Substitutions in a nanobody against a barstar domain protein

The target was the barstar (barnase inhibitor) domain-containing protein from unclassified Candidatus Arthromitus.

Target sequence: MEFESIVLIHRKEGRFLEEGYRIKVETCFENIKSFYEENGLVFLVLNLEEEFTDEKFDEIFEKFCYDDFDKLDVKIYPKDNEYYPTFIVEMKNNCKDVLQEKINNILELFMEKVVKIYCNDI

Starting nanobody, numbered sequentially along the chain: QVQLVESGGGLVQAGDSLTLSCAASGRTSGLTNMGWFRQHPGKEREFVASIYTVGGYTYYADSVKGRFTISRDDVKNMVYLQMNSLKPEDTAVYYCAAVSRLILQFSSERYKYWGQGTQVTVSS

Modelled complex:
């Protein structure tokens, strides 16, 4: 089974330093805008690359359930001043296998939370 | 790379039912949403229904809500459109579509992969 992959970019003072782990991505590959490590923290930046009215744009952030990400030991929060709705997921660095499992759990949870905002939820 | 092949179209009478099938092959594991669109003669494609690959959440155009049902078989990589109480206004070429990006709005430009279409004709 073929998967898309992303590379963890090590950064220092906001600048590219080197490439690190290659992580297989099982879902939402196209929603990942960046994936980097800086000062021992790993960041996954996700967006919804769609045009929304201002009302719907705000509604996405208001209705998104941030607290469920605590179960994954990660923090998720909006990134302000973006054209598309954008979220930052922040976590501690770890070995490749732990990060790969965590990233895919984050993406699956992210998809569930986004879909529930606008779909007929049961 | 994903390929989609529709089947099940045909000629039916008003009030009849018909099931369309869409077989997906290739890199299907990354798909987030699959859907059906239709194109009436001389018009743009319009959204009919979609289903998310996670949770099985479904979405329908108002014109088909209550009459059409979208469903998915993960094991077979199949998506179905059950069309009940067909009307002459449902006459169109029906297209299967898919995307690997998470989307919230179901207009045709958001879907990357498309089938060739299957004709459905409903006579009065």
């Amino acid at each position: 089974m073929e998967f898309e992959s992303i590379v963890l970019i090590h950064r220092k003072e906001g600048r590219f330093l080197e490439e690190g782990y290659r992580i297989k991505v099982e879902t939402c590959f196209e929603n990942i805008k960046s994936f980097y490590e800086e000062n021992g923290l790993v960041f996954l930046v996700l967006n919804l690359e769609e045009e929304f009215t201002d009302e719907k744009f705000d509604e996405i952030f208001e209705k998104f359930c941030y607290d469920d990400f605590d179960k994954l030991d990660v923090k998720i929060y909006p990134k302000d001043n973006e054209y598309y709705p954008t979220f930052i997921v922040e976590m501690k660095n770890n070995c490749k296998d732990v990060l790969q499992e965590k990233i895919n759990n984050i993406l699956e949870l992210f998809m569930e939370k986004v879909v529930k905002i606008y779909c007929n939820d049961i | 790379q994903v390929q989609l092949v529709e089947s099940g179209g045909g000629l039916v009478q008003a009030g009849d039912s018909l099931t369309l099938s869409c077989a997906a092959s290739g890199r299907t594991s990354g798909l987030t949403n699959m859907g059906w669109f239709r194109q009436h003669p001389g018009k743009e494609r319009e959204f009919v229904a979609s289903i998310y690959t996670v949770g099985g959440y479904t979405y329908y155009a108002d014109s088909v809500k209550g009459r059409f049902t979208i469903s998915r078989d993960d094991v077979k990589n199949m998506v179905y459109l059950q069309m009940n109480s067909l009307k002459p206004e449902d006459t169109a070429v029906y297209y299967c579509a898919a995307v690997s990006r998470l989307i919230l709005q179901f207009s045709s430009e958001r879907y990357k992969y498309w089938g060739q279409g299957t004709q459905v004709t409903v006579s009065s």

All structures and outcomes described here were computed rather than measured, and remain unverified predictions.

1. Gln105Tyr, in the binder's CDR3, ranked lower than the starting design. Glutamine had hydrogen-bonded to target Glu50 and the backbone of Glu51 while resting against Phe52. Tyrosine kept only the Phe52 contact. New contacts from CDR1 apparently did not make up for the lost polar bonds to this acidic loop.

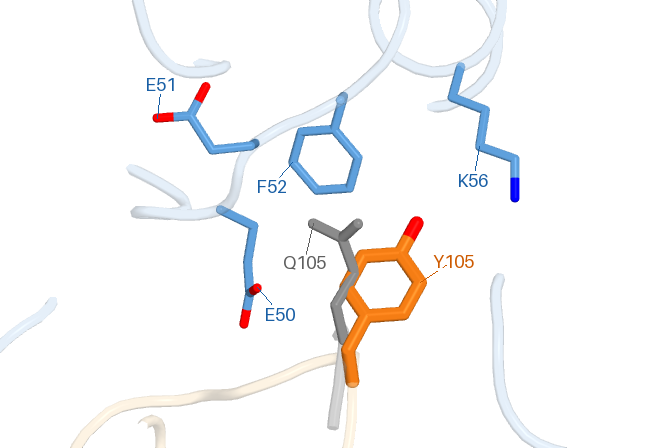
Gln105Tyr beside target Glu50, Glu51 and Phe52, with the old side chain gray, the new one orange and target residues blue. Here and below, any dashes link polar atoms that lie close in one sampled model; the text counts only contacts that most of the models share.

2. Arg27Tyr/Tyr52Phe, in CDR1 and CDR2, ranked worse than the start. Tyr27 still lay against target Glu2 but could not reproduce arginine's salt bridge to Glu4. Binder Phe52 met target Val115 and Cys119 as tyrosine had. Loss of charge pairing seemed the likelier cause, although the substitutions were not tested separately.

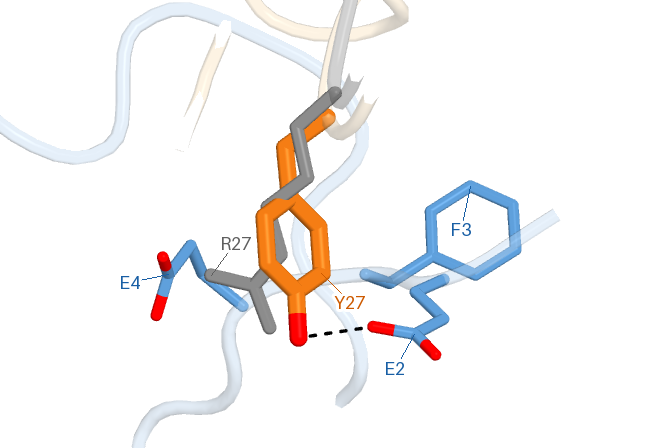
Arg27Tyr near target Glu2, Phe3 and Glu4.

3. With Arg101Tyr/Leu104Asn, both in CDR3, the design ranked below the start. Position 101 stayed against target Glu30 but lost its hydrogen bond to the Glu49 backbone. Binder Leu104 had touched target Phe52, Val114 and Tyr118, of which asparagine reached only Tyr118. A small polar amide probably suited this hydrophobic patch poorly, though either substitution could have contributed.

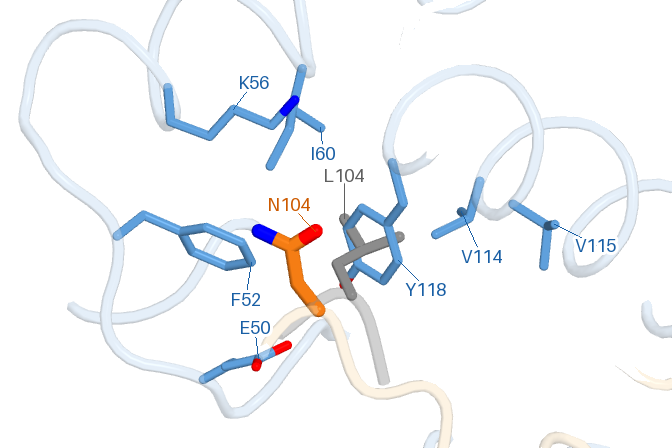
Leu104Asn among target Phe52, Val114 and Tyr118.

4. Tyr59Arg/Leu104Tyr, in CDR2 and CDR3, ranked higher and became the best design so far. Binder Tyr59 had lacked a consistent partner, whereas arginine hydrogen-bonded to the backbone of target Tyr118 and touched Cys119. The larger ring at 104 gave up target Val114 but added packing against Glu50 and Lys56, retaining Phe52, Tyr118 and the backbone bond to Glu50. Binder Lys112 also gained a salt bridge to target Glu30. Neither substitution could be credited alone.

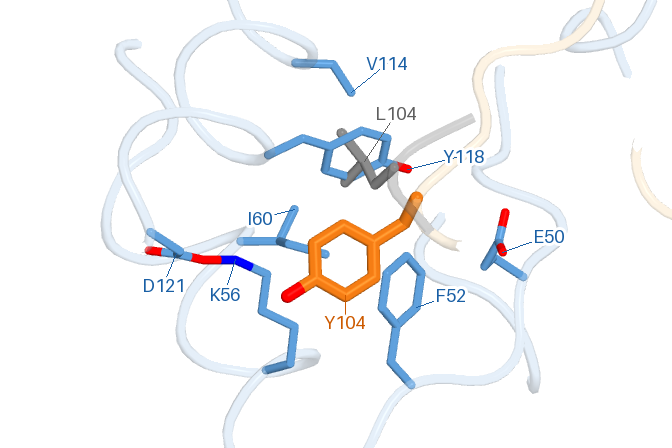
Leu104Tyr with target Glu50, Phe52, Lys56 and Tyr118.

5. Gly30Asn/Arg110Lys, in CDR1 and CDR3, ranked about level with the best design so far and was not kept. Asparagine exchanged glycine's backbone bond to target Glu26 for bonds to the backbones of Val25, Thr27 and Phe29. Lysine preserved the salt bridge to target Glu50, without arginine's packing. The added hydrogen bonds brought no net benefit in this combination.

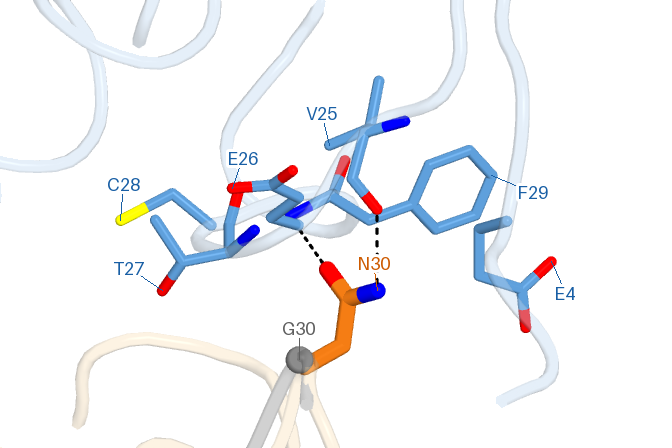
Gly30Asn alongside target Val25 through Phe29.

6. Tyr104Met, in CDR3, ranked worse. The flexible methionine reached the target's hydrophobic Ile60, Val114 and Ile117 but no longer lay against Glu50 or Lys56. This single substitution suggested that an aromatic ring with a polar tip suited the mixed hydrophobic and charged surroundings better than a nonpolar chain.

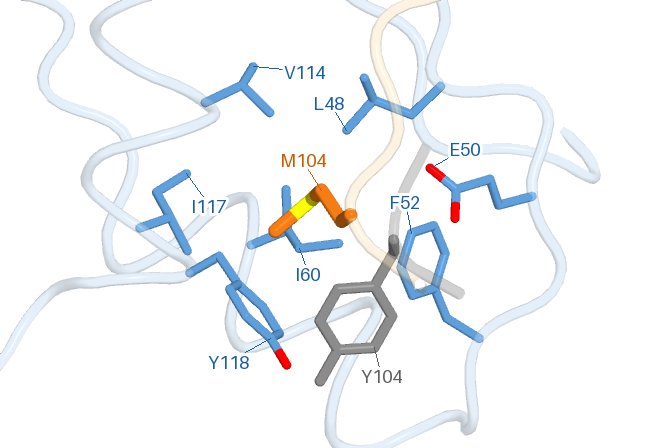
Tyr104Met among target Phe52, Ile60, Val114, Ile117 and Tyr118.

7. The CDR3 pair Val99Asn/Ser100Tyr ranked lower than the best design so far. Position 99 only grazed target Glu30 before and after, and tyrosine rested on that glutamate as serine had. Binder Arg101 even gained a salt bridge to target Glu49, so the contacts did not explain the decline.

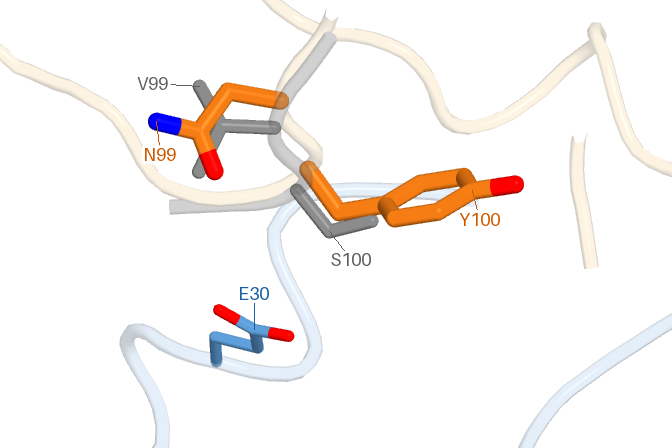
Val99Asn/Ser100Tyr beside target Glu30.

8. Ser100Arg/Tyr104Leu, in CDR3, ranked worse. Despite its charge, arginine did not pair with target Glu30, serine's former neighbor, and merely brushed Cys28. Leucine recovered target Val114 at the expense of packing on Glu50 and Lys56. The result fitted a preference for tyrosine at 104 without isolating it.

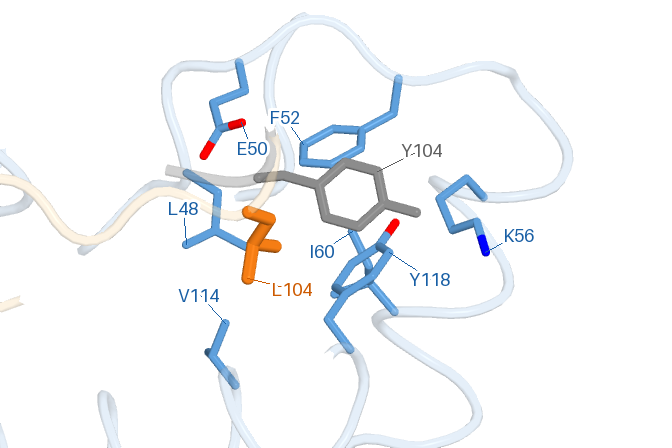
Tyr104Leu with target Phe52, Lys56, Val114 and Tyr118.

9. In CDR2, Tyr52Leu/Tyr57His lowered the ranking. Both tyrosines had covered Val115 and Cys119 on a target helix, and Tyr57 had also reached Lys116 there. Their replacements touched only Val115, suggesting that broad rings were useful for spanning successive helical turns.

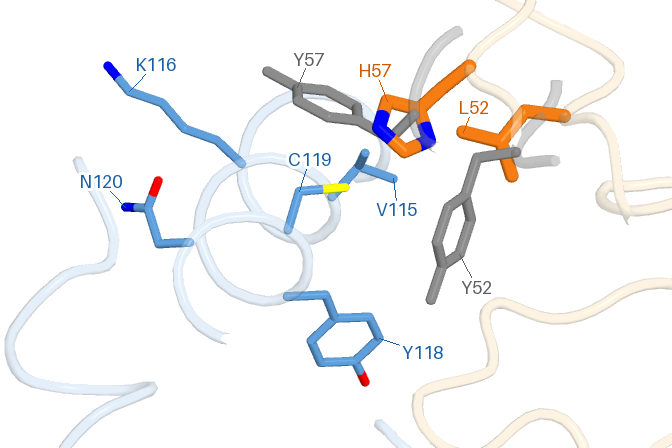
Tyr52Leu/Tyr57His near target Val115, Lys116 and Cys119.

10. Arg27His/Leu102Phe, in CDR1 and CDR3, ranked far lower. Histidine lost the salt bridges to target Glu2 and Glu4. Leucine had nestled among target Cys28, Asn31, Leu48, Phe110, Met111 and Val114, with its backbone bonded to Asn31. Phenylalanine lost that bond, and its contacts shifted toward target Phe52, Val115 and Tyr118. The ring may have fitted the pocket poorly, but the lost charge could also have mattered.

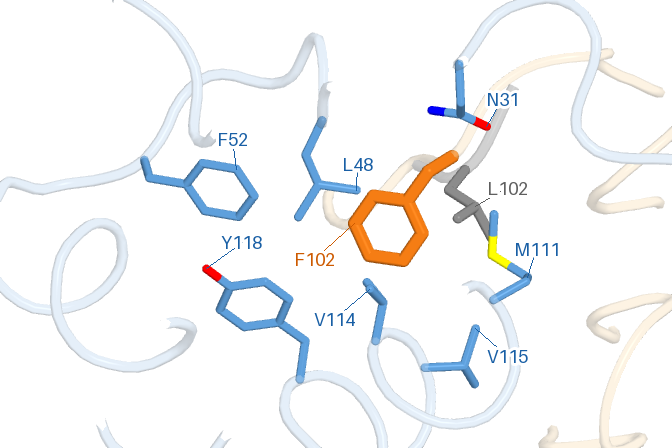
Leu102Phe among target Asn31, Leu48, Met111 and Val114.

11. Tyr52Phe/Thr53Val, in CDR2, ranked worse. Phenylalanine retained target Val115 and Cys119, while valine lost threonine's marginal contact with target Met111. Each substitution removed a hydroxyl, but the small change in contacts offered no clear explanation.

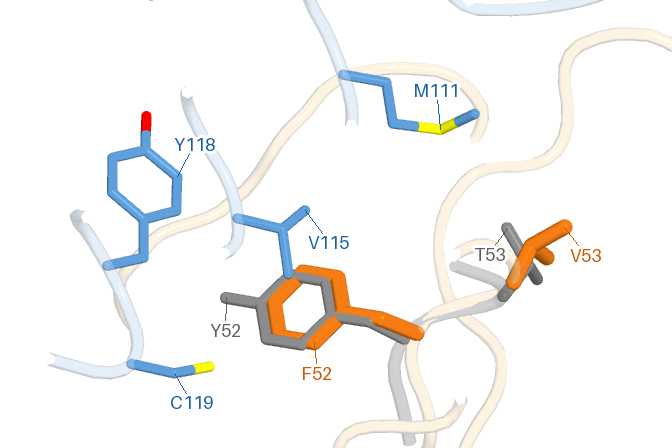
Tyr52Phe/Thr53Val near target Met111, Val115 and Cys119.

12. The design carrying Arg27Lys/Leu102Trp, in CDR1 and CDR3, ranked far worse. Its placement on the target was too uncertain for new contacts to be assigned. Since lysine conserved the positive charge, the bulk of tryptophan in leucine's pocket was the more plausible cause.

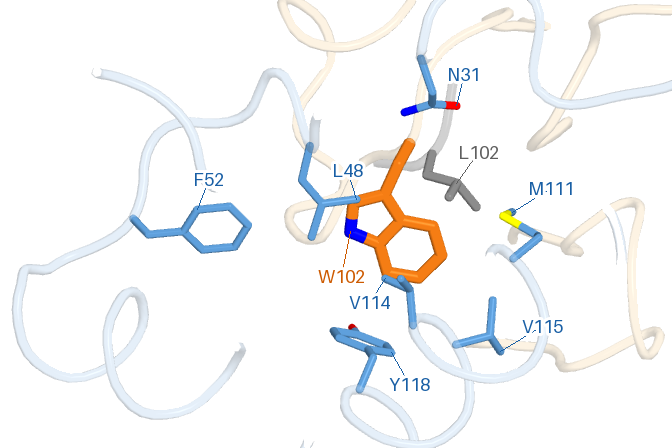
Leu102Trp with target Asn31, Leu48, Met111 and Val114.

13. Ser100Tyr alone, in CDR3, ranked higher than the round 4 design and was carried forward. Serine had rested on target Glu30, whereas tyrosine only skimmed Cys28 and Phe29. The benefit may have been indirect, since binder Arg101 gained a salt bridge to target Glu30 and binder Gln105 regained its bond to the target's Glu51 backbone. By comparison, Val99Asn appeared to have been the liability in round 7.

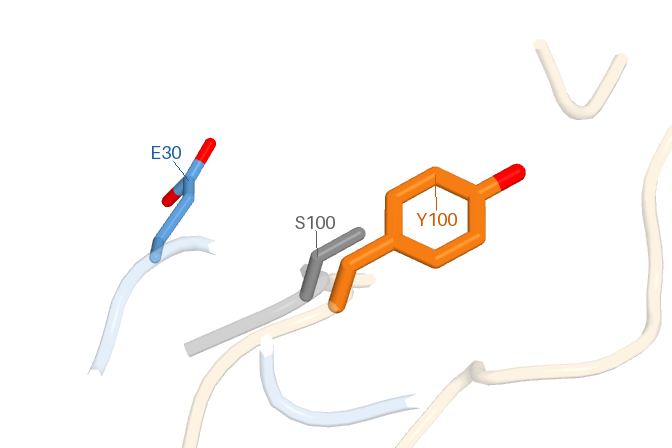
Ser100Tyr beside target Glu30.

14. Thr32Ile/Arg110Asn, in CDR1 and CDR3, ranked better, and both substitutions were kept. Isoleucine retained threonine's contact with target Met111 and added Cys28, placing more nonpolar surface against these sulfur-containing residues. Asparagine made just a hydrogen bond to target Glu50, where arginine had packed, formed a salt bridge and bonded to the neighboring Glu49 backbone. Improved hydrophobic packing was a plausible reason, although the two effects were not separated.

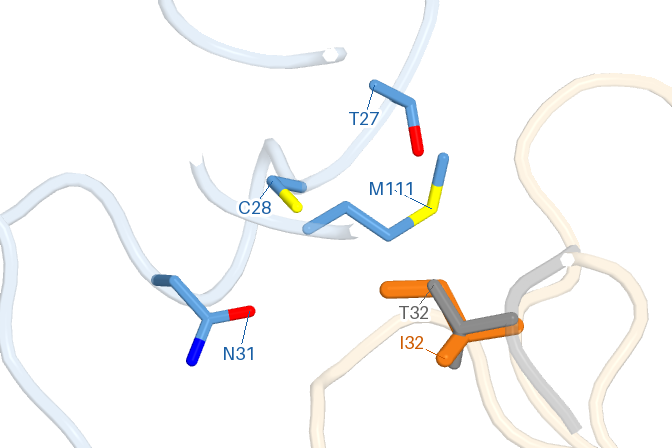
Thr32Ile near target Cys28, Asn31 and Met111.

15. Val54Pro/Tyr57Phe, in CDR2, ranked far below the best design so far. Proline touched target Met111 and Val115 as valine had. Phenylalanine kept target Val115 and Cys119 but lost Lys116 and Asp121, including tyrosine's hydrogen bond to the aspartate. The missing hydroxyl, proline's constraint on the loop, or both could have been responsible.

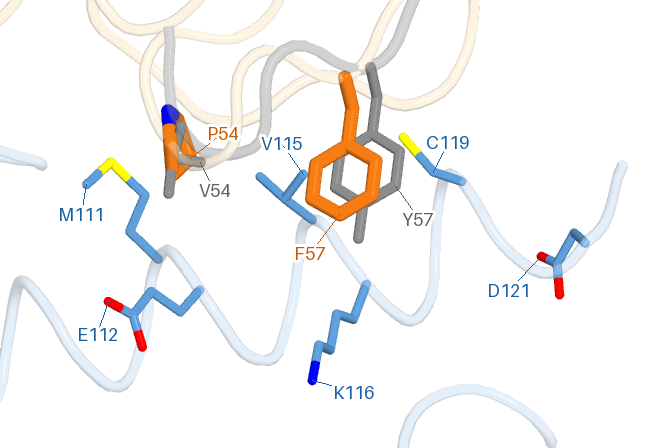
Val54Pro/Tyr57Phe along target Met111, Val115, Lys116, Cys119 and Asp121.

16. Arg27Pro/Leu102Asn, in CDR1 and CDR3, ranked much worse, and no reliable arrangement of the complex emerged. Proline removed the charge that had paired with target Glu4, while asparagine replaced the leucine that had filled a largely hydrophobic pocket. Either change might have disrupted the modelled interface.

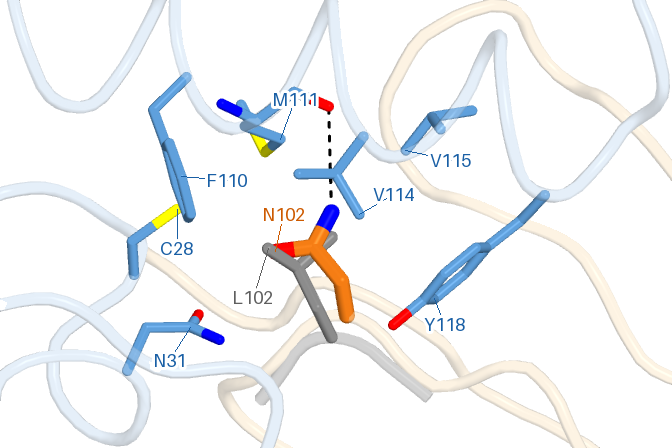
Leu102Asn with target Cys28, Asn31, Phe110, Met111 and Val114.

17. Arg27Lys/Arg59Val, in CDR1 and CDR2, left the ranking essentially unchanged and was not adopted. Lysine maintained the salt bridge to target Glu4. Binder Arg59 had by then only a glancing contact with target Tyr118, so valine's lack of a partner probably cost little. Tolerance of lysine here pointed further toward tryptophan as the problem in round 12.

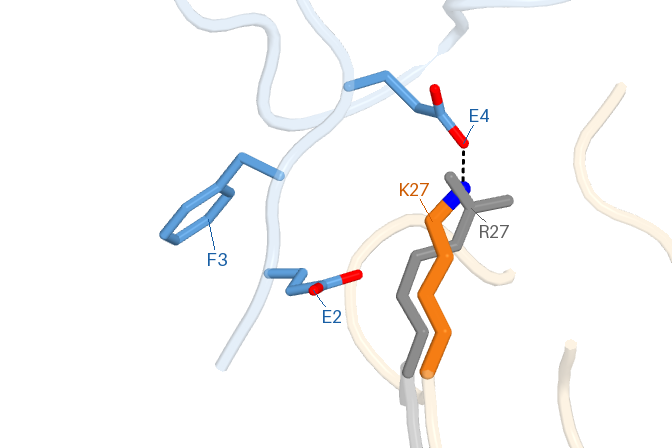
Arg27Lys near target Glu2, Phe3 and Glu4.

The best design overall came from round 14 and carried Thr32Ile/Tyr59Arg/Ser100Tyr/Leu104Tyr/Arg110Asn. It ranked far higher than the start, and its interface was predicted with confidence.

Final sequence: QVQLVESGGGLVQAGDSLTLSCAASGRTSGLINMGWFRQHPGKEREFVASIYTVGGYTRYADSVKGRFTISRDDVKNMVYLQMNSLKPEDTAVYYCAAVYRLIYQFSSENYKYWGQGTQVTVSS

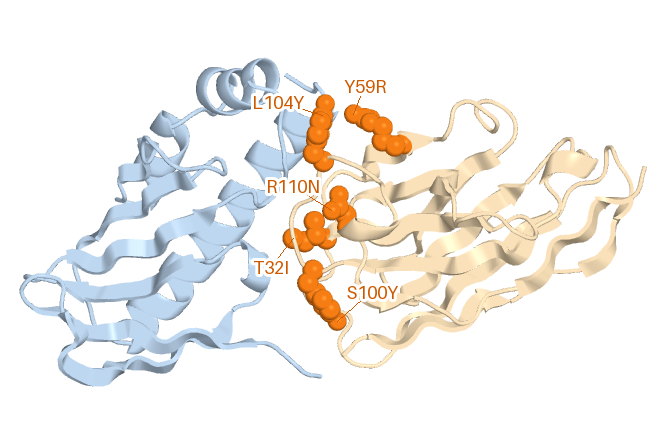
The final complex, with the target pale blue, the binder pale orange and side chains that differ from the start as orange spheres.

Against this target, the predictions favored a closely fitted hydrophobic center bordered by polar contacts. In CDR3, they favored leucine at 102 for the pocket around target Met111 and Val114, tyrosine at 104 against target Phe52, Lys56 and Tyr118, and glutamine at 105 for hydrogen bonds to the acidic loop. Tyrosine was preferred to serine at binder position 100, with Val99 retained. In CDR2, the favored designs kept Tyr52, Val54 and Tyr57 against the target helix. In CDR1, they kept arginine or lysine at 27 opposite target Glu4, and Ile32 was favored together with Asn110 in CDR3.

The predictions argued against methionine at binder position 104 and tyrosine at 105. On the weaker evidence of paired substitutions, they also disfavored aromatic or polar residues at 102, asparagine at 99 or 104, loss of charge at 27, proline at 54, and trimming the tyrosines at 52 and 57, even by a hydroxyl.